The binder covers a largely helical face of a JAB domain-containing protein from Anaerolinea, along with neighboring loops and a few strand residues. This surface mixes aromatic and aliphatic side chains with glutamines and charged groups. The binder is a 70-residue miniprotein.

Target sequence: MRFPEDMVEQILNHMQGNLQEERCGLIGGVNGEAHLFLPITNILHSPTRFRMDASEQWQAFQTFEAQGLELMAIVHSHPNGPSVPSPTDLAEFAYPGVLYLIAAPTAEGWQLRGFWLDEGQIREEGLEISRNASS

Starting binder: MTEDERLFRLVIQTLRFNSKDPKGFDKFIKENEEEIKKDFIEVLKKEYSDEAIVDFVDEFLEKYPQFAKN

In silico complex, binder last:
Amino acid sequence: MRFPEDMVEQILNHMQGNLQEERCGLIGGVNGEAHLFLPITNILHSPTRFRMDASEQWQAFQTFEAQGLELMAIVHSHPNGPSVPSPTDLAEFAYPGVLYLIAAPTAEGWQLRGFWLDEGQIREEGLEISRNASS
Amino acid sequence: MTEDERLFRLVIQTLRFNSKDPKGFDKFIKENEEEIKKDFIEVLKKEYSDEAIVDFVDEFLEKYPQFAKN
Repeated sequence: MRFPEDMVEQILNHMQGNLQEERCGLIGGVNGEAHLFLPITNILHSPTRFRMDASEQWQAFQTFEAQGLELMAIVHSHPNGPSVPSPTDLAEFAYPGVLYLIAAPTAEGWQLRGFWLDEGQIREEGLEISRNASS
Repeated sequence: MTEDERLFRLVIQTLRFNSKDPKGFDKFIKENEEEIKKDFIEVLKKEYSDEAIVDFVDEFLEKYPQFAKN
């Protein structure tokens, strides 16, 4: 799964925009390559849960379809850690074929980790970050 | 593909994404697709808007709470 370096920067900046709440977004892509990150409002404004604004989510799916993209990943923050999916994440966001990204603080700064959530199982995906999309 | 069929495909994707049980949702859609599509098209006939589509999503999850997230 390949992500442009500038998109990873954009994601991590969005996720750090308010440390009192989980922030979220959707990523559209094709053939395992991320093309578009769309930040989405978390209507719960909670540090431990998120629910995407329904209108923004609907607009995101239309935008992906219009650009020939598929839903590739869901991303949200754990502003107080840990950098792994919670039991709630596994129960509510285990979609076959959709990558689950967690943005969380570490000793080395905020990092992005990806996971496959399937059949009650969690498997980490190593993210490939490309420099060729850097501005 | 007609515009109504395109929108129906997208609204099913939106419903699936909002479901806590995507595999059960897929089976339910497969078994009830024609009825759900008919209901969706009737919504569009009354109001062809993003607001009506978002309302359809919310009402679907209220009607079938087994798919609604907590």

All structures and effects on binding described here are computed, and none has been measured. Each design is compared with the template, the best binder so far, and all substitutions are in the binder.

The first design, F17L, replaces a helix 1 phenylalanine that rests against target L26, M52, Q57, F61, L71 and I74. It ranks higher and becomes the template. Leucine gives up target M52 and Q57 but adds packing and a backbone hydrogen bond to Y95, perhaps because its size lets the helix settle against that loop.

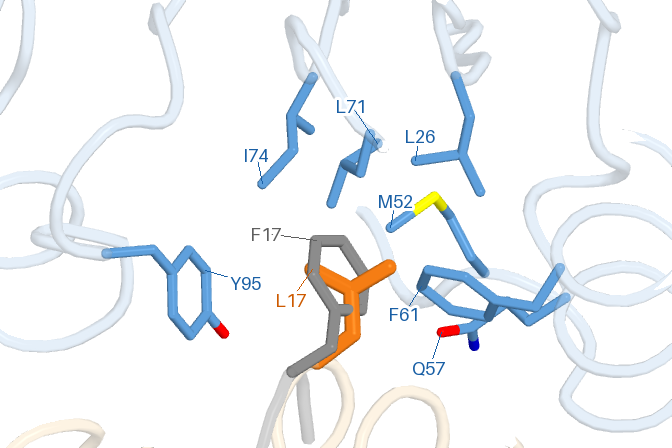
F17L near target L26, F61 and Y95, with the old side chain gray, the new one orange and target residues blue. Throughout, dashed lines are the polar contacts of just the one model drawn; the text goes by what most predictions agree on, which may be fewer bonds.

I53W enlarges a helix 3 residue lying on target W58. The substitution is expected to hurt. Tryptophan also reaches target A54 and S55, but binder D50 loses its hold on W58, suggesting that the bulk displaces a useful neighbor.

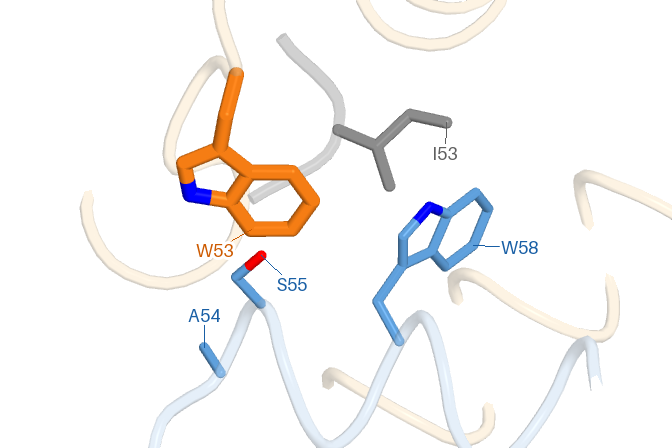
I53W with target A54, S55 and W58, the old binder overlaid on the new pose.

L10E/P22K/I53K puts charges where binder L10 touches target W58, F61, Q62 and E65, P22 touches Y95, and I53 touches W58. A large loss is predicted, and no reliable binding arrangement emerges. Burying charges against aromatic rings is a plausible cause, though the individual effects cannot be separated.

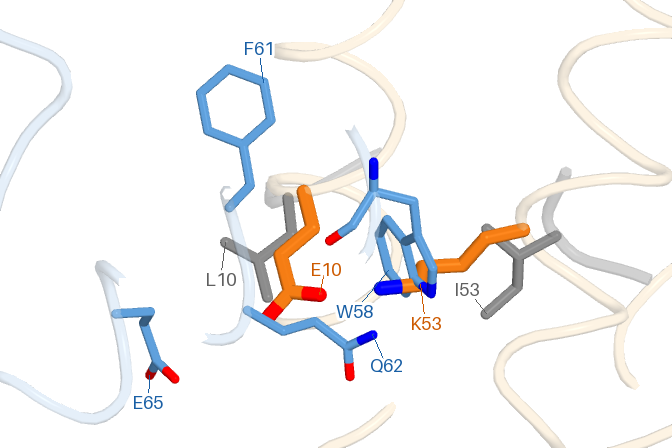
L10E and I53K overlaid on the earlier pose, near target W58, F61, Q62 and E65.

L7Y/N18F/K23T alters a contact with target W58, a hydrogen bond to Q57 and a salt bridge to E119, respectively. The design ranks far lower. Binder Y7 stays on W58 and F18 lies against target R51, A54 and Q57, while T23 has no stable partner. The added packing apparently fails to repay the lost polar bonds.

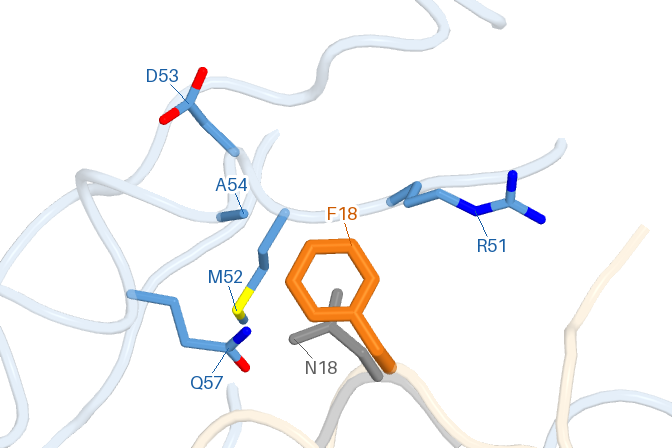
N18F beside target R51, A54 and Q57.

In R6T/K20A/D50R, the original residues form a salt bridge with target E65, lean on E92 and hydrogen-bond to W58, respectively. The combination is predicted to be strongly deleterious. The binder can no longer be placed with confidence, so no contacts are available to explain the result.

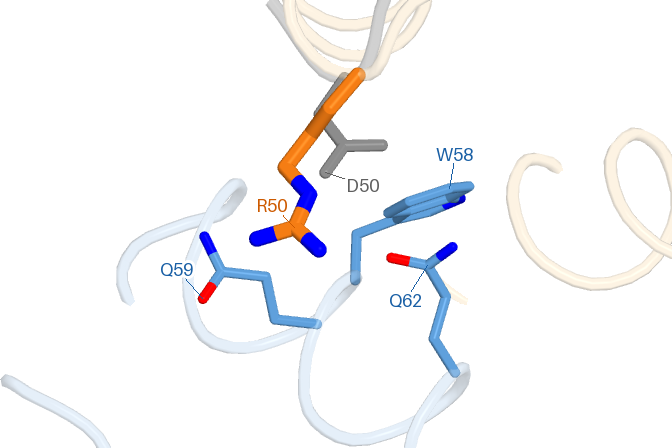
D50R near target W58, Q59 and Q62.

L17V/P22F/D50L changes the leucine in the hydrophobic patch around target F61, the proline on Y95 and the aspartate bonded to W58. It is expected to hurt considerably. Valine retains only target F61 and Y95, F22 spreads over F93, A94 and Y95, and L50 touches S55 and W58 without hydrogen bonding. An underfilled patch and the missing bond may both contribute.

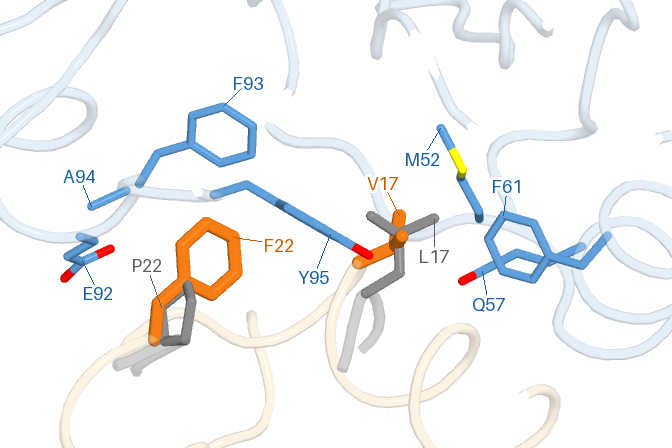
L17V and P22F with target F61, F93, A94 and Y95.

K23R exchanges the helix 2 lysine paired with target E119 for another cation. It is predicted to be neutral, and the template keeps lysine. Arginine pairs with both D118 and E119 of the target, but an extra salt bridge probably adds little where water competes for it.

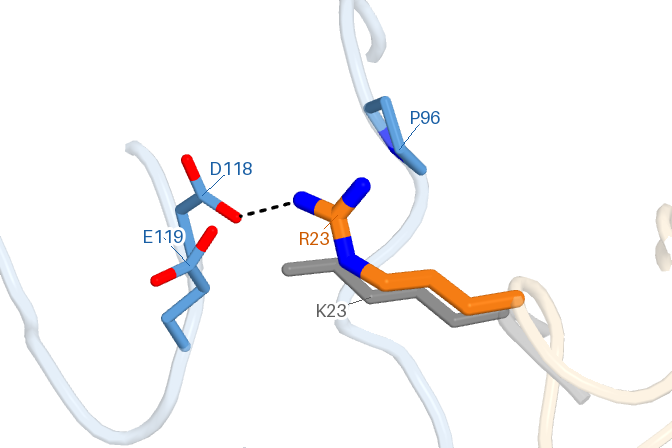
K23R next to target D118 and E119.

P22Y/I53Y/N70D replaces residues on target Y95 and W58, plus the terminal asparagine whose backbone bonds to R49 and R51. The predicted loss is large. Binder Y22 shifts to target A94 and P96, Y53 remains on W58 while V54 leaves it, and D70 keeps its backbone bonds but approaches the like charge of E92. Crowding and repulsion are possible reasons.

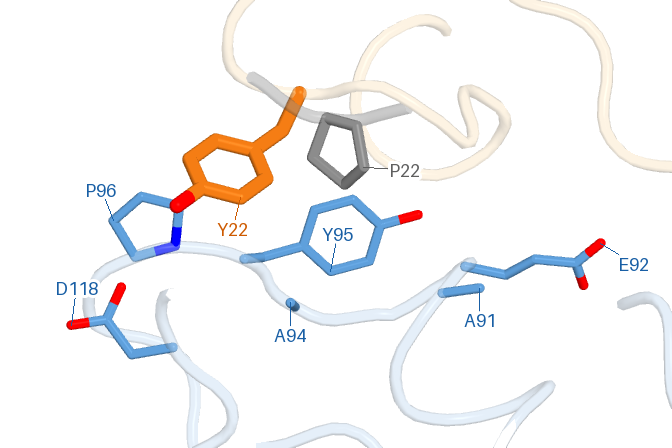
P22Y near target A94, Y95 and P96.

T14L/P22L/V54I acts on a threonine touching target W58 and F61, the proline on Y95, and a valine touching A54, S55 and W58. This design is predicted to be beneficial and becomes the template. Binder L14 adds target Q57, while L22 and I54 keep their predecessors' partners. Larger aliphatic groups likely fill the interface better, although no one substitution can be credited.

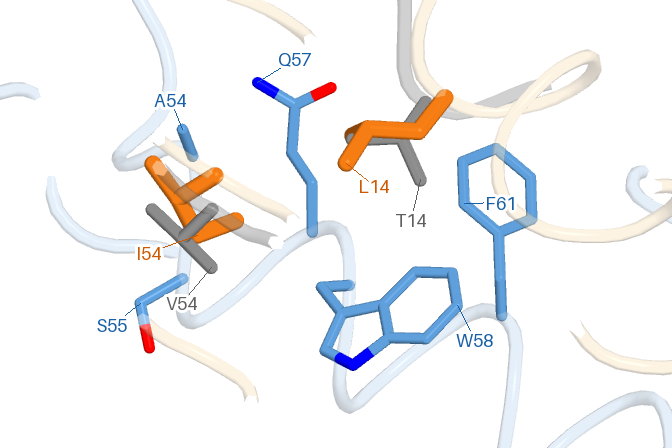
T14L and V54I against target A54, S55, Q57, W58 and F61.

V11L/V57F/D58F changes a valine that grazes target W58 and two helix 3 residues without lasting target contacts. The result is a predicted gain, and all three substitutions enter the template. Binder L11 still only grazes W58, but both phenylalanines cover target A54, and binder R9 gains a salt bridge to E65. The wider nonpolar cover may account for the improvement.

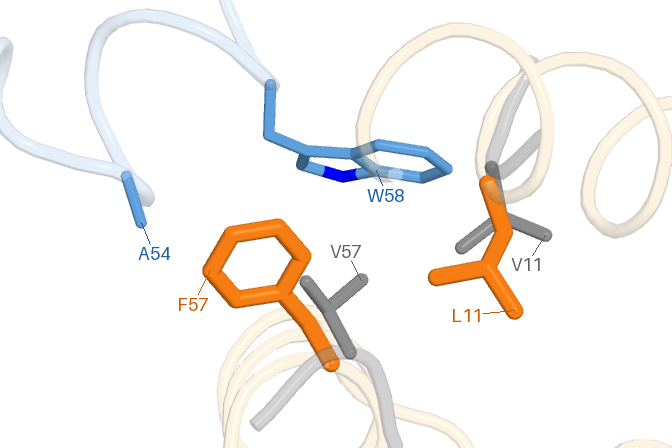
V11L and V57F near target A54 and W58.

L17F/L22E/F57M restores phenylalanine at the patch around target F61 and replaces residues on Y95 and A54. It ranks lower. Binder F17 touches more of the target but loses its backbone bond to Y95, E22 moves to A94 and P96, and M57 hardly reaches A54. Poorer contact with Y95 and A54 is a likely cost.

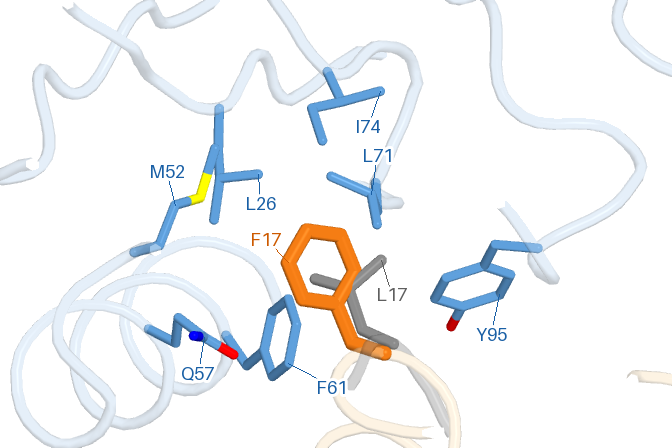
L17F among target L26, M52, Q57, F61 and Y95.

L17F/G24A/I54V pairs the same reversion with changes to a noncontacting glycine and the isoleucine on target A54, S55 and W58. The set is predicted to be harmless, and the template stays. Binder F17 again lacks the backbone bond but adds target M52, V54 loses A54, and A24 makes no steady contact. Leucine's earlier advantage may therefore depend on context, or be offset here by the other changes.

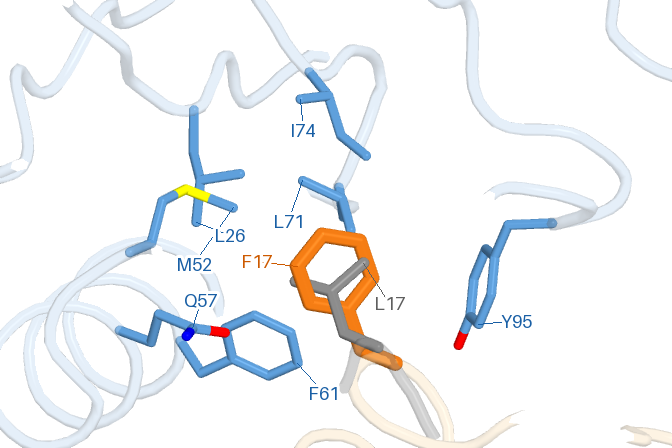
L17F with target M52, F61, L71, I74 and Y95.

L11A/D50E/I54N modifies the leucine grazing target W58, the aspartate now bonded to W58 and Q59, and the isoleucine on A54, S55 and W58. It is predicted to be very harmful. Binder A11 still skims W58, but E50 holds only Q59, and N54 just brushes A54 and S55. Uncovering the target tryptophan probably explains much of the loss.

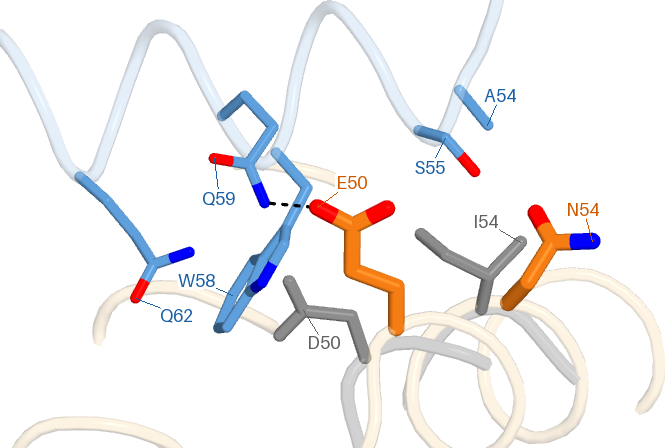
D50E and I54N around target A54, S55, W58 and Q59.

R6E reverses the charge of an arginine that packs and pairs with target E65. The design ranks about level with the template and is not adopted. Although E6 sits near a like charge, the lost salt bridge seems dispensable, possibly because binder R9 also pairs with E65.

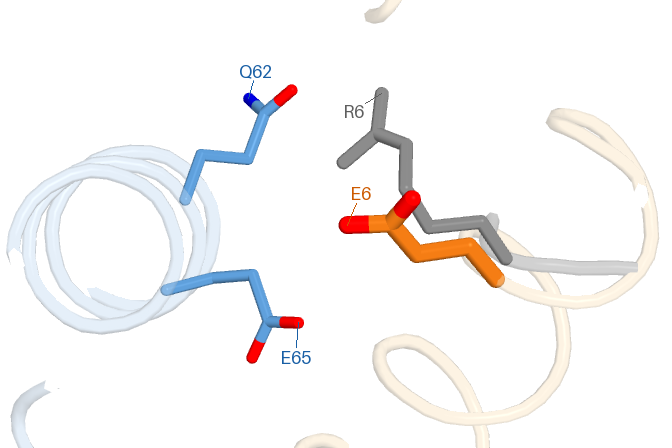
R6E beside target Q62 and E65.

R9N/N18W/D50Y replaces polar partners of target E65, of Q57, and of W58 and Q59, respectively. It ranks much lower. Binder N9 loses contact, W18 keeps a bond to Q57 and adds R51 and A54, and Y50 only skims S55, W58 and Q59. The large rings may disturb the fit, since binder L17 also leaves target L26.

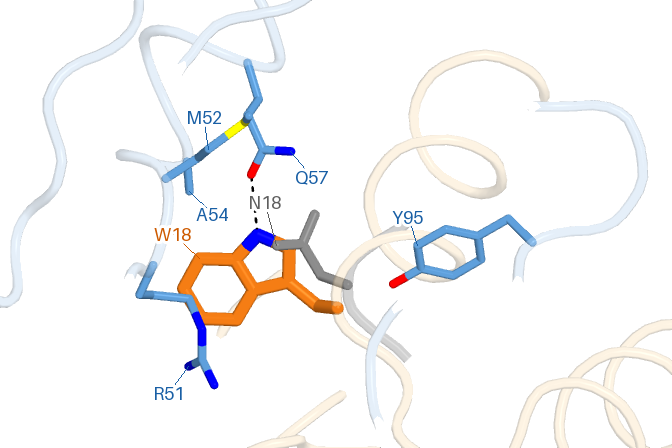
N18W near target R51, A54 and Q57.

L14N/K23I/K69M changes the leucine on target Q57, W58 and F61, the lysine paired with E119, and the tail lysine bonded to Y95 and the E92 backbone. A large predicted loss follows. Binder N14 keeps its neighbors and hydrogen-bonds to Q57, I23 has no steady partner, and M69 shifts to R51 and F93. A polar amide between aromatic rings and the removal of both lysines could each be costly.

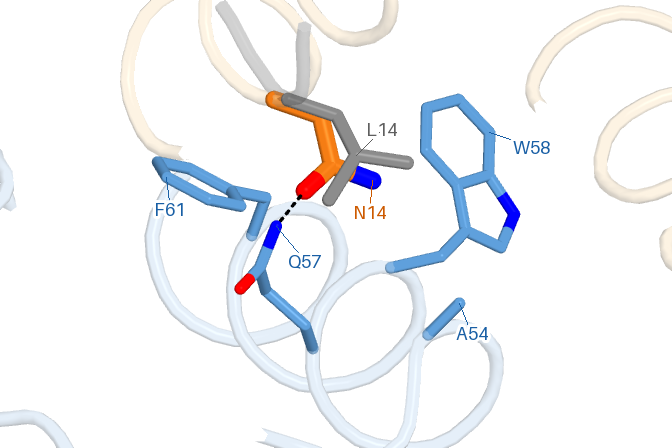
L14N against target Q57, W58 and F61.

The best design overall carries V11L/T14L/F17L/P22L/V54I/V57F/D58F. It ranks far higher than the starting binder, and its interface is predicted with confidence.

Final binder: MTEDERLFRLLIQLLRLNSKDLKGFDKFIKENEEEIKKDFIEVLKKEYSDEAIIDFFFEFLEKYPQFAKN

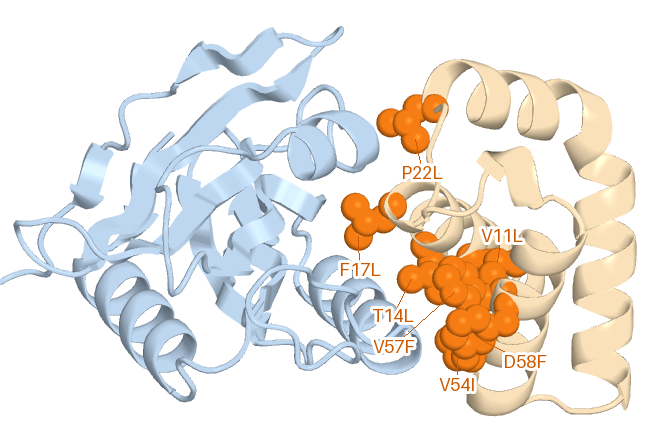
The final complex, with the target pale blue, the binder pale orange and side chains that differ from the start as orange spheres.

The predictions favor a hydrophobic center built around target W58 and F61, covered by leucines at binder positions 7, 10 and 14 and isoleucines at 53 and 54. Position 17 suits leucine, or in some contexts phenylalanine, to reach target L26, L71 and I74. Leucine at binder 22 covers target Y95, and phenylalanines at 57 and 58 cover A54.

Around this center, the favored binders keep D50 bonded to target W58, N18 bonded to Q57, a cation at 23 facing E119, and tail residues K69 and N70 against the target loops. Every design replacing D50 ranks far lower, though always alongside other substitutions. The charge at binder 6 appears to matter little. The predictions argue against tryptophan at binder 53 and, on evidence from combined substitutions only, against charged or polar groups at 10, 14, 53 and 54 and aromatic rings at 18, 22 and 50.